User: The target is the CarD family transcriptional regulator from Brachybacterium muris.

Target sequence: MPTAAATTPAPARAPRAGSVLTHPFHGPVRVLSTRTRRVRGTSTEYVELEVIGESMRISVPLGRSEDVGLRDLLEEDQIMSILDQLAQPSPPPPARKETWARRMKQLEMRVQSRALSERVGVVRQILRESGSVPKSLAERRLLRSVLAPLAAEISIARRITLDEARDLMVAAALPEHAQAA

Starting binder: MKRLTNAEALAELERLLGPDQKDDLLALYRSDAPHPIIFTITAKSGRVVEVEIVPSDESEDGITVEYIREIAA

Predicted complex (target, then binder):
């Protein structure tokens, strides 16, 4: 049967070499190749990923998208939506003030959410309440874990530097920083 | 390297990467999904290290280093 797809008959679930995807913890990765390794008599296929911006590659077993969690990069309208969400007013605080520990736990739970809007809300909240360099180490790590992968995606999609992408996100959430630029 | 104990493999990983990069690598594995991962890392020395880490219920650390080797051009 003549097919328009002259490429290899790869499984429908295999990512294509050269594709740029997002890893849930490492951020943007480029698919390099698929390698088969024979371990203890069992052949396992691995997909090799280059972590963009790092001197690191990872190889993970092929075929378990939920185990790996790879997704497509954001498109421009999604990036605009993220920036709009960062600019939205913060929700009013609860009638009762949260302890620091409860606040951190709630933020961590929202970061663990797969919902992009929840993660953007966490970035907005930390930036507005604690600034772009929070004093708390735990809050700084949490901010980095959410902000850095998103900034890396924006950097790739718009072909700007990572610092420029971070600045866009900070400026959206904290308008006074846009004047300093 | 060949069949090392896990303690020997972790010591070799530290020798090749230094303690900071070793600790960073192990933290990365523990935050990822529990499945085998092959890491290829450039140490600060410029050496390229390949290490396969797998989950293990039988290890005190919950992981086993299946192999570790230096890759040279």
């Amino acid at each position: 049967m003549p097919t328009a797809a002259a490429t290899t008959p790869a499984p429908a679930r295999a990512p294509r070499a050269g594709s740029v995807l997002t890893h849930p913890f490492h951020g943007p990765v480029r698919v390099l190749s698929t390698r088969t390794r024979r371990v203890r008599g069992t052949s396992t296929e691995y997909v090799e990923l280059e972590v963009i911006g790092e001197s690191m590659r990872i190889s993970v077993p092929l075929g378990r998208s939920e185990d790996v969690g790879l997704r497509d990069l954001l498109e421009e309208d999604q990036i605009m939506s993220i920036l709009d969400q960062l600019a939205q007013p913060s929700p009013p605080p609860p009638a009762r003030k949260e302890t620091w520990a409860r606040r951190m736990k709630q933020l961590e739970m929202r970061v663990q959410s797969r919902a992009l809007s929840e993660r953007v809300g966490v970035v907005r909240q930390i930036l507005r309440e604690s600034g772009s360099v929070p004093k708390s180490l735990a809050e700084r790590r949490l901010l980095r874990s959410v902000l850095a992968p998103l900034a890396a995606e924006i950097s790739i999609a718009r072909r700007i530097t990572l610092d420029e992408a971070r600045d866009l996100m900070v400026a959206a959430a904290l308008p006074e920083h846009a004047q300093a630029a | 390297m060949k069949r090392l104990t896990n303690a020997e493999a972790l010591a070799e990983l530290e020798r090749l990467l230094g303690p900071d990069q070793k600790d960073d690598l192990l933290a990365l594995y523990r935050s990822d999904a529990p499945h085998p991962i092959i890491f290829t890392i450039t140490a600060k020395s410029g050496r390229v290290v390949e290490v396969e880490i797998v989950p293990s219920d039988e290890s005190e650390d919950g992981i086993t280093v299946e192999y570790i080797r230096e890759i040279a051009a």

All structures and outcomes here come from a prediction model, and none is confirmed by experiment.

What happens on changing the binder's serine 31 to aspartate and isoleucine 38 to serine?

Model: Predicted binding is weaker. In the parent, Ile38 on strand 1 rests against target Arg37, Tyr46 and Ser59, with a backbone hydrogen bond to Ser59. Ser31 on helix 2 just grazes target Phe25. The mutant cannot be placed reliably, so lost packing at 38 and a charge beside an aromatic ring are only possible causes.

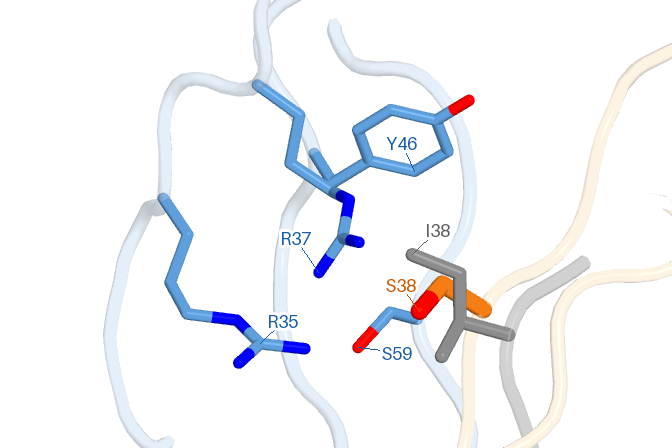
Isoleucine 38 to serine, overlaid on the parent's pose, with the old side chain gray, the new one orange, and target Arg35, Arg37, Tyr46 and Ser59 blue. Only one of the repeated predictions is pictured each time, with dashes for its possible hydrogen bonds; a bond that most other predictions lack is treated as absent in the text.

User: What about isoleucine 38 to leucine with glutamate 66 to lysine?

Model: This mutant ranks worse, and its pose is uncertain. The parent's Glu66, on strand 3, forms a salt bridge with target Arg40, which lysine cannot make. Leucine also favors strands less than isoleucine does. Either edit could be responsible.

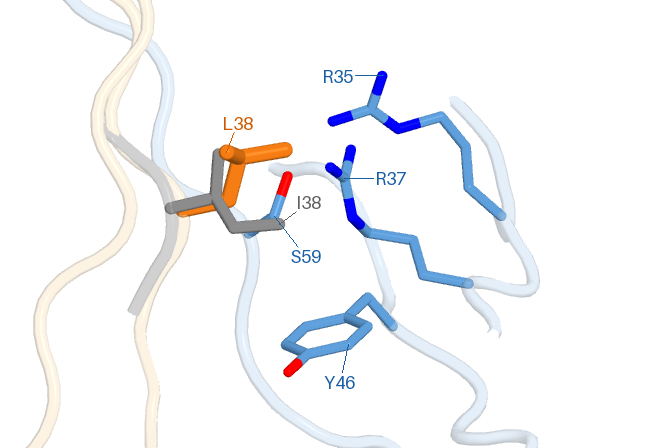
Isoleucine 38 to leucine on the parent's pose, with target Arg35, Arg37, Tyr46 and Ser59.

User: And aspartate 32 to alanine, proline 36 to serine, glutamate 50 to phenylalanine and glutamate 66 to histidine?

Model: By the model, this mutant is less likely to bind. The parent's loop residues Asp32 and Pro36 only brush the target, while Glu50 and Glu66 pair with target Arg35 and Arg40. Removing acids near these arginines may hurt, but no dependable pose shows the cause.

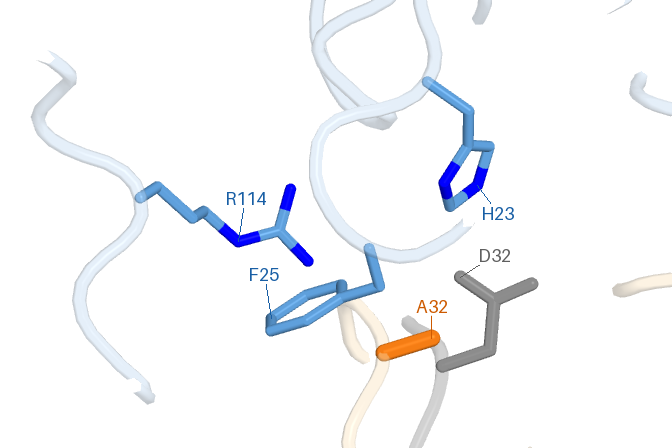
Aspartate 32 to alanine, with target His23, Phe25 and Arg114.

User: How does glutamate 66 to aspartate fare alone?

Model: It ranks about the same, so the parent stays. The shorter acid still reaches target Arg40. Elsewhere, binder Asp24 gains a salt bridge to target Arg141, and binder Glu50 loses its bridge to target Arg35.

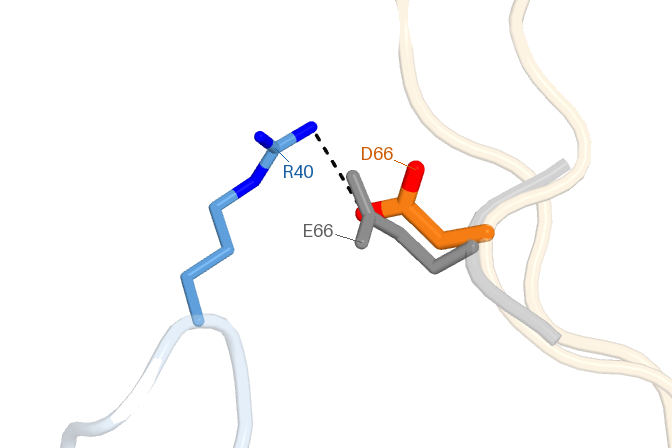
Glutamate 66 to aspartate beside target Arg40, with the parent overlaid on the new pose.

User: What does serine 31 to leucine do?

Model: Predicted binding is far stronger, and this mutant becomes the parent. Where serine hardly reached target Phe25, leucine nestles against target Phe25, Val111 and Leu142. Covering that hydrophobic patch probably drives the gain. Binder Arg30 and Asp32 add backbone hydrogen bonds to target Gln112 and Arg114, and binder Asp24 pairs with target Arg141, although binder Leu28 leaves target Met56.

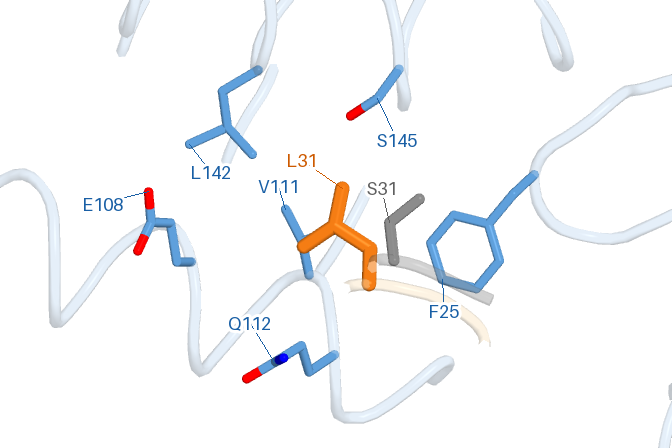
Serine 31 to leucine, the parent overlaid on the new pose, with target Phe25, Glu108, Val111, Gln112, Leu142 and Ser145.

User: What about alanine 27 to phenylalanine with proline 34 to threonine?

Model: The pair ranks better and is carried forward. Ala27 on helix 2 had no stable contact, whereas the phenylalanine ring lies against target Arg141 and Leu142, extending the packing beside binder Leu31. In the loop, Pro34 only skimmed target Arg64 and Arg114, while Thr34 makes a backbone hydrogen bond to that Arg64. Both edits may contribute.

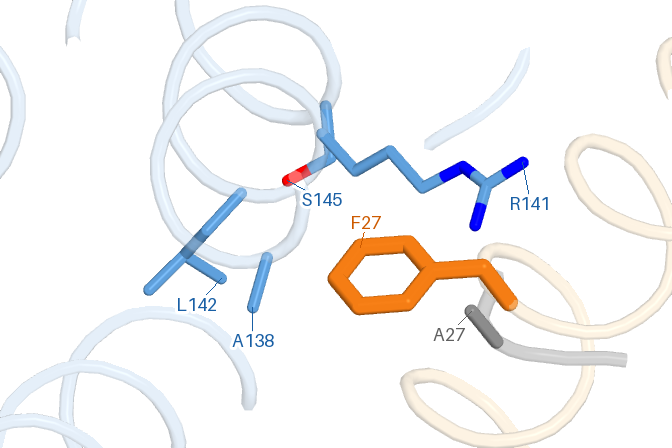
Alanine 27 to phenylalanine, with target Ala138, Arg141, Leu142 and Ser145.

User: And isoleucine 37 to serine with isoleucine 38 to phenylalanine?

Model: Predicted binding is essentially unchanged, and neither edit is kept. Ser37 gives up isoleucine's packing against target Ile58. Phe38 retains the backbone bond to target Ser59 and the contacts with target Arg37 and Tyr46, adding packing against target Val39 and Ser59. Binder Glu52 also pairs with target Arg40. Gains and losses may cancel.

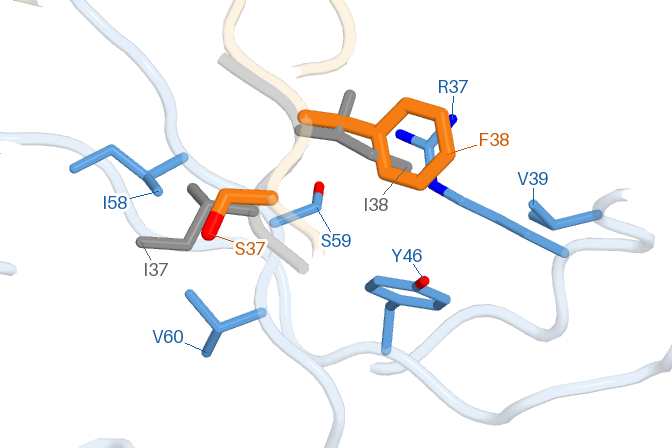
Isoleucine 38 to phenylalanine and isoleucine 37 to serine, with target Arg37, Val39, Tyr46, Ile58, Ser59 and Val60.

User: What follows from aspartate 32 to histidine?

Model: This edit is predicted to weaken binding greatly. Histidine touches target Phe25 as aspartate did and adds a hydrogen bond to target Arg119, but the binder shifts. Its Leu31 comes off target Phe25, its Thr34 off target Arg64 and its His35 off target Val60. New contacts, including binder Tyr29 with target Phe25 and His26, apparently fail to compensate.

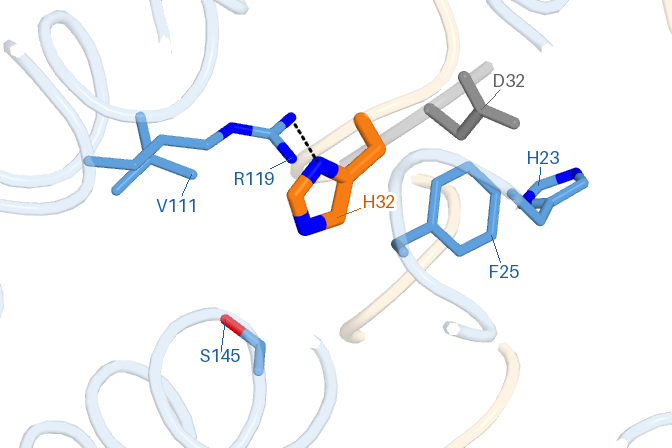
Aspartate 32 to histidine, with target His23, Phe25, Val111, Arg119 and Ser145.

User: How about glutamate 52 to leucine?

Model: It ranks level with the parent and is not kept. On strand 2, leucine settles against target Val39, which glutamate scarcely reached, while binder Leu31 loses a backbone hydrogen bond to target Gln112. The added hydrophobic contact seems insufficient alone.

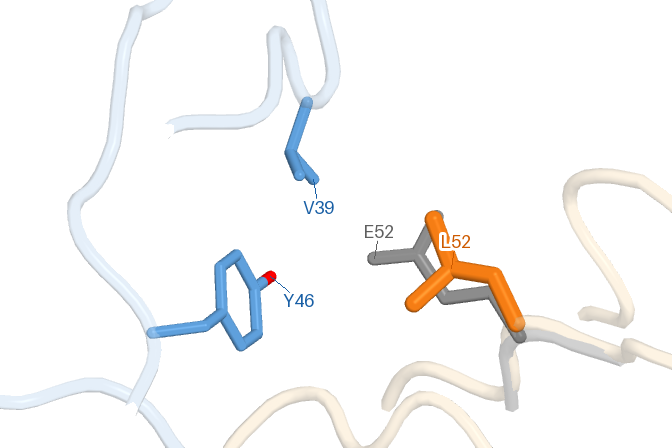
Glutamate 52 to leucine, with target Val39 and Tyr46.

User: And threonine 64 to glutamate?

Model: The model finds this mutant about as likely to bind, so the parent stands. Neither residue at this strand 3 position holds a lasting contact with the target.

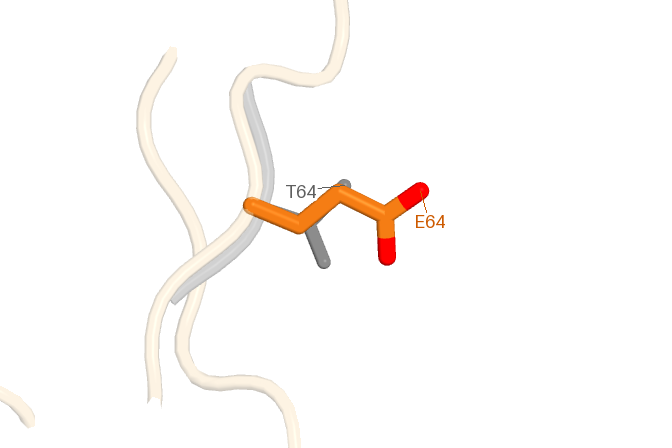
Threonine 64 to glutamate, with no target residue near enough to draw.

User: What about aspartate 23 to glutamate, phenylalanine 27 to alanine, leucine 28 to arginine and glutamate 66 to aspartate?

Model: The combination ranks worse. Position 27 loses its packing against target Arg141 and Leu142, and positions 23 and 66 lose salt bridges to target Arg141 and Arg40. Arg28 trades leucine's contacts with target Phe25 and Ser145 for target His26, Glu54 and Met56. The losses plausibly outweigh this, though no single edit can be blamed.

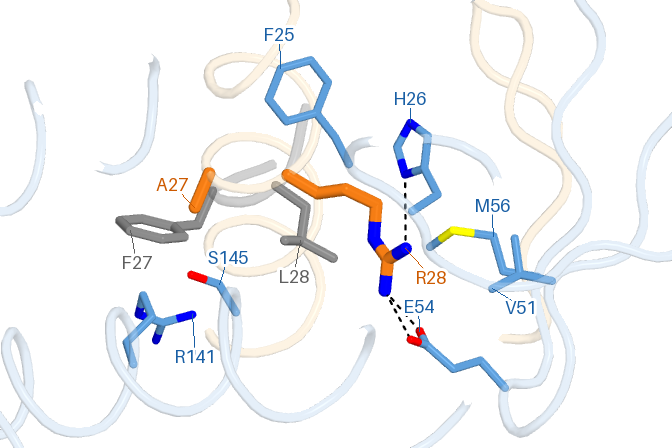
Leucine 28 to arginine and phenylalanine 27 to alanine, with target Phe25, His26, Val51, Glu54, Met56, Arg141 and Ser145.

User: What does histidine 35 to glutamine do?

Model: Predicted binding holds steady, and histidine stays. In the binder's loop, His35 lies against target Val60, Arg64 and Val68. Glutamine keeps only the arginine contact, suggesting that the valine contacts are dispensable here.

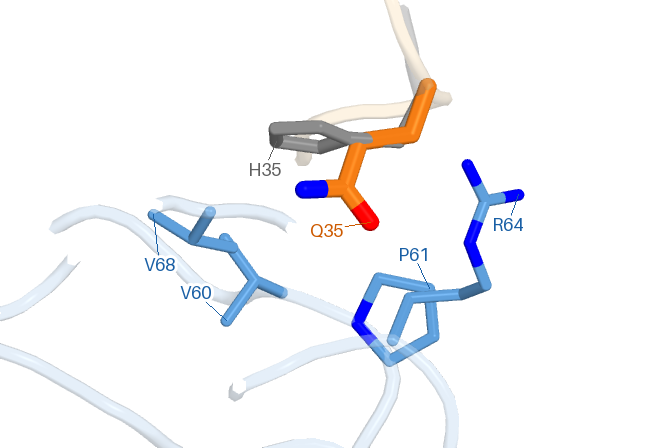
Histidine 35 to glutamine, with target Val60, Pro61, Arg64 and Val68.

User: And leucine 28 to arginine, glutamate 52 to leucine, threonine 64 to glutamate and glutamate 66 to arginine?

Model: This mutant is more likely to bind, by the model, and becomes the parent. Arg28 again leaves leucine's partners to lie along target His26 and Met56, hydrogen bonding to that histidine and forming a salt bridge with target Glu54. A long chain with a charged tip suits this mixed surface.

Leu52 meets target Val39. Glu64 takes over the bridge to target Arg40 from position 66, where arginine now rests against target Val39 and Arg40 despite the like charge. The binder's loop gains hydrogen bonds to target His23 and Arg114 but loses one to target Arg64, and binder Asp23 loses its salt bridge.

The edits at 52 and 64 were neutral alone, and Arg28 also appeared in a mutant that ranked worse, so the benefit may depend on the combination.

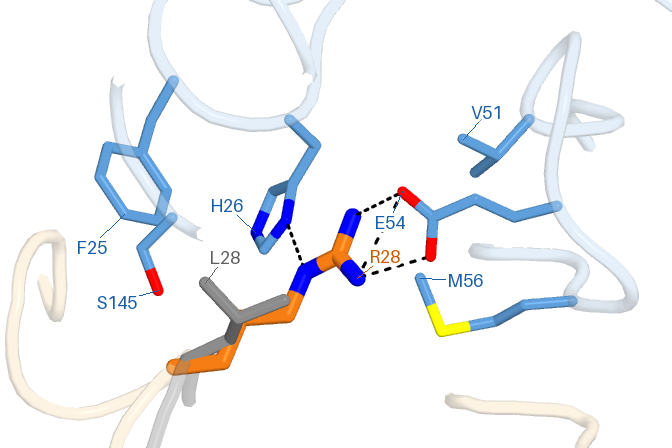
Leucine 28 to arginine, with target Phe25, His26, Val51, Glu54, Met56 and Ser145.

User: How about arginine 3 to glutamate with isoleucine 68 to alanine?

Model: Together they are predicted to strengthen binding, and both are kept. Arg3, in a loop, held a positive charge near target Arg40. Glutamate keeps the contact without the repulsion, and binder Leu4 gains a backbone hydrogen bond to the same arginine. Position 68 has no steady contact before or after, so charge relief is the likelier explanation, though neither edit is tested alone.

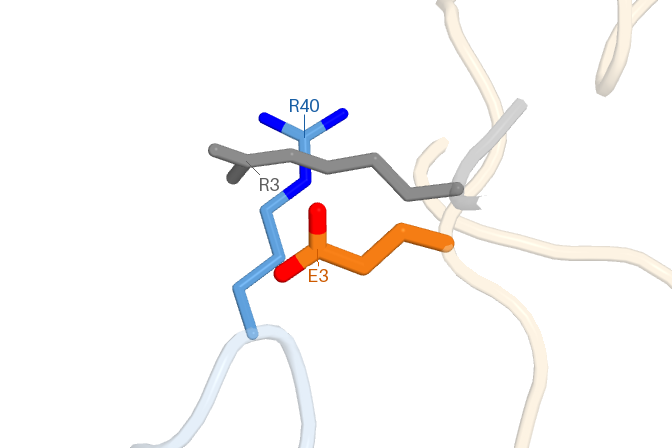
Arginine 3 to glutamate, with target Arg40.

User: What about glutamate 50 to glutamine?

Model: The ranking hardly moves, and the parent is retained. The neutral amide on strand 2 gives up a salt bridge to target Arg37, which suggests that this bridge adds little. Binder Ile38 gains packing against target Ser59, while binder Tyr67 leaves target Val39.

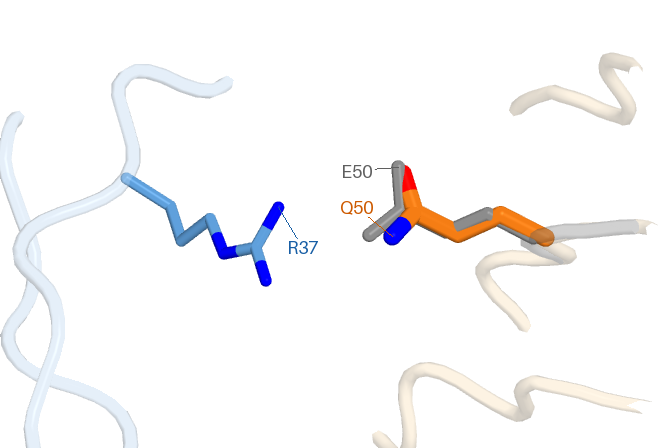
Glutamate 50 to glutamine, with target Arg37.

User: And arginine 30 to alanine with isoleucine 38 to asparagine?

Model: Predicted binding is far weaker, with no trustworthy pose. The parent's Arg30 makes a backbone hydrogen bond to target Gln112, which alanine could in principle keep. Polar asparagine seems a poor substitute for Ile38 against target Arg37 and Tyr46, but the two effects cannot be separated.

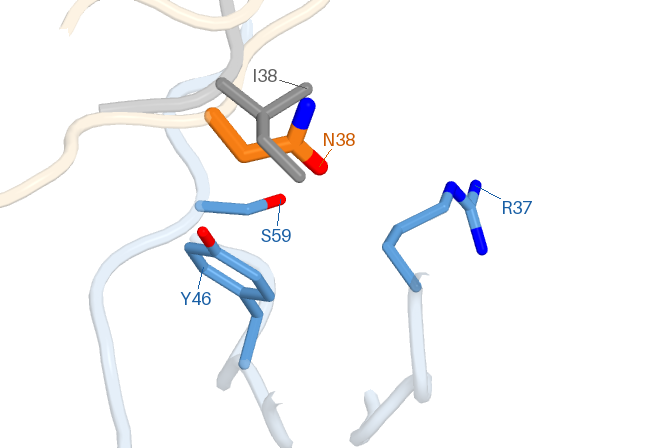
Isoleucine 38 to asparagine on the parent's pose, with target Arg37, Tyr46 and Ser59.

User: What happens with glutamate 3 to tyrosine, leucine 25 to proline, threonine 34 to isoleucine and arginine 66 to valine?

Model: This mutant ranks far worse. Tyr3 loses hold of target Arg40, and Val66 only grazes it. Ile34 replaces a hydrogen bond to target Arg114 with packing against target Asp67 and Arg114. Leu25 had little contact, but proline there may distort helix 2, which would fit binder Leu31 losing target Glu108 and Leu142. Any of these could contribute.

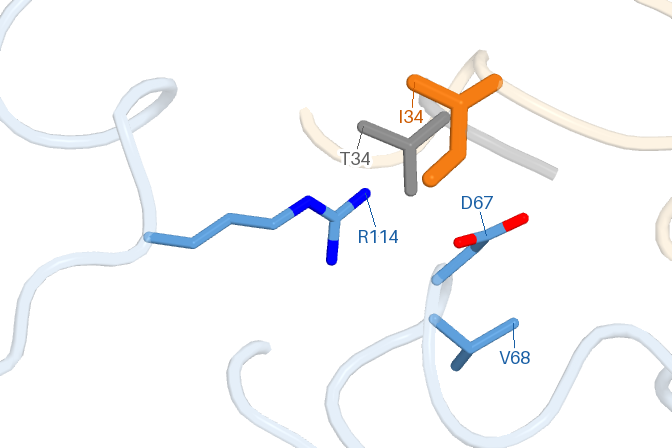
Threonine 34 to isoleucine, with target Asp67, Val68 and Arg114.

User: Which design is best overall, and what does this target want?

Model: The best is the parent formed by arginine 3 to glutamate and isoleucine 68 to alanine, which also carries Phe27, Arg28, Leu31, Thr34, Leu52, Glu64 and Arg66. It ranks far better than the start, with a confidently predicted interface.

Final binder: MKELTNAEALAELERLLGPDQKDDLLFRYRLDATHPIIFTITAKSGRVVEVLIVPSDESEDGIEVRYAREIAA

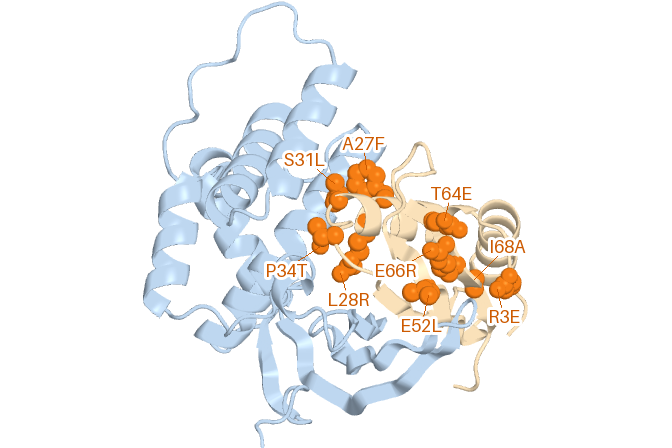
The final complex, with the target pale blue, the binder pale orange and side chains that differ from the start as orange spheres.

The predictions favor hydrophobic side chains on helix 2 covering target Phe25, Val111 and Leu142. Leu31 has the clearest support, and Phe27 extends that packing. Arg28 reaching target Glu54 and a hydrogen-bonding Thr34 are favored too, though like Phe27 only within combinations.

Strand 1 pairs with the target's backbone through binder Ile38 and Thr40, and position 38 appears to suit isoleucine or possibly phenylalanine. Around target Arg40, the predictions favor acids at binder positions 3 and 64, with Arg66 accommodated alongside them. Positions 35 and 50 tolerate glutamine.

They argue against replacing Asp32 with histidine and, less certainly because other edits came along, against small polar residues at 38, removing the ring at 27 or placing proline within helix 2.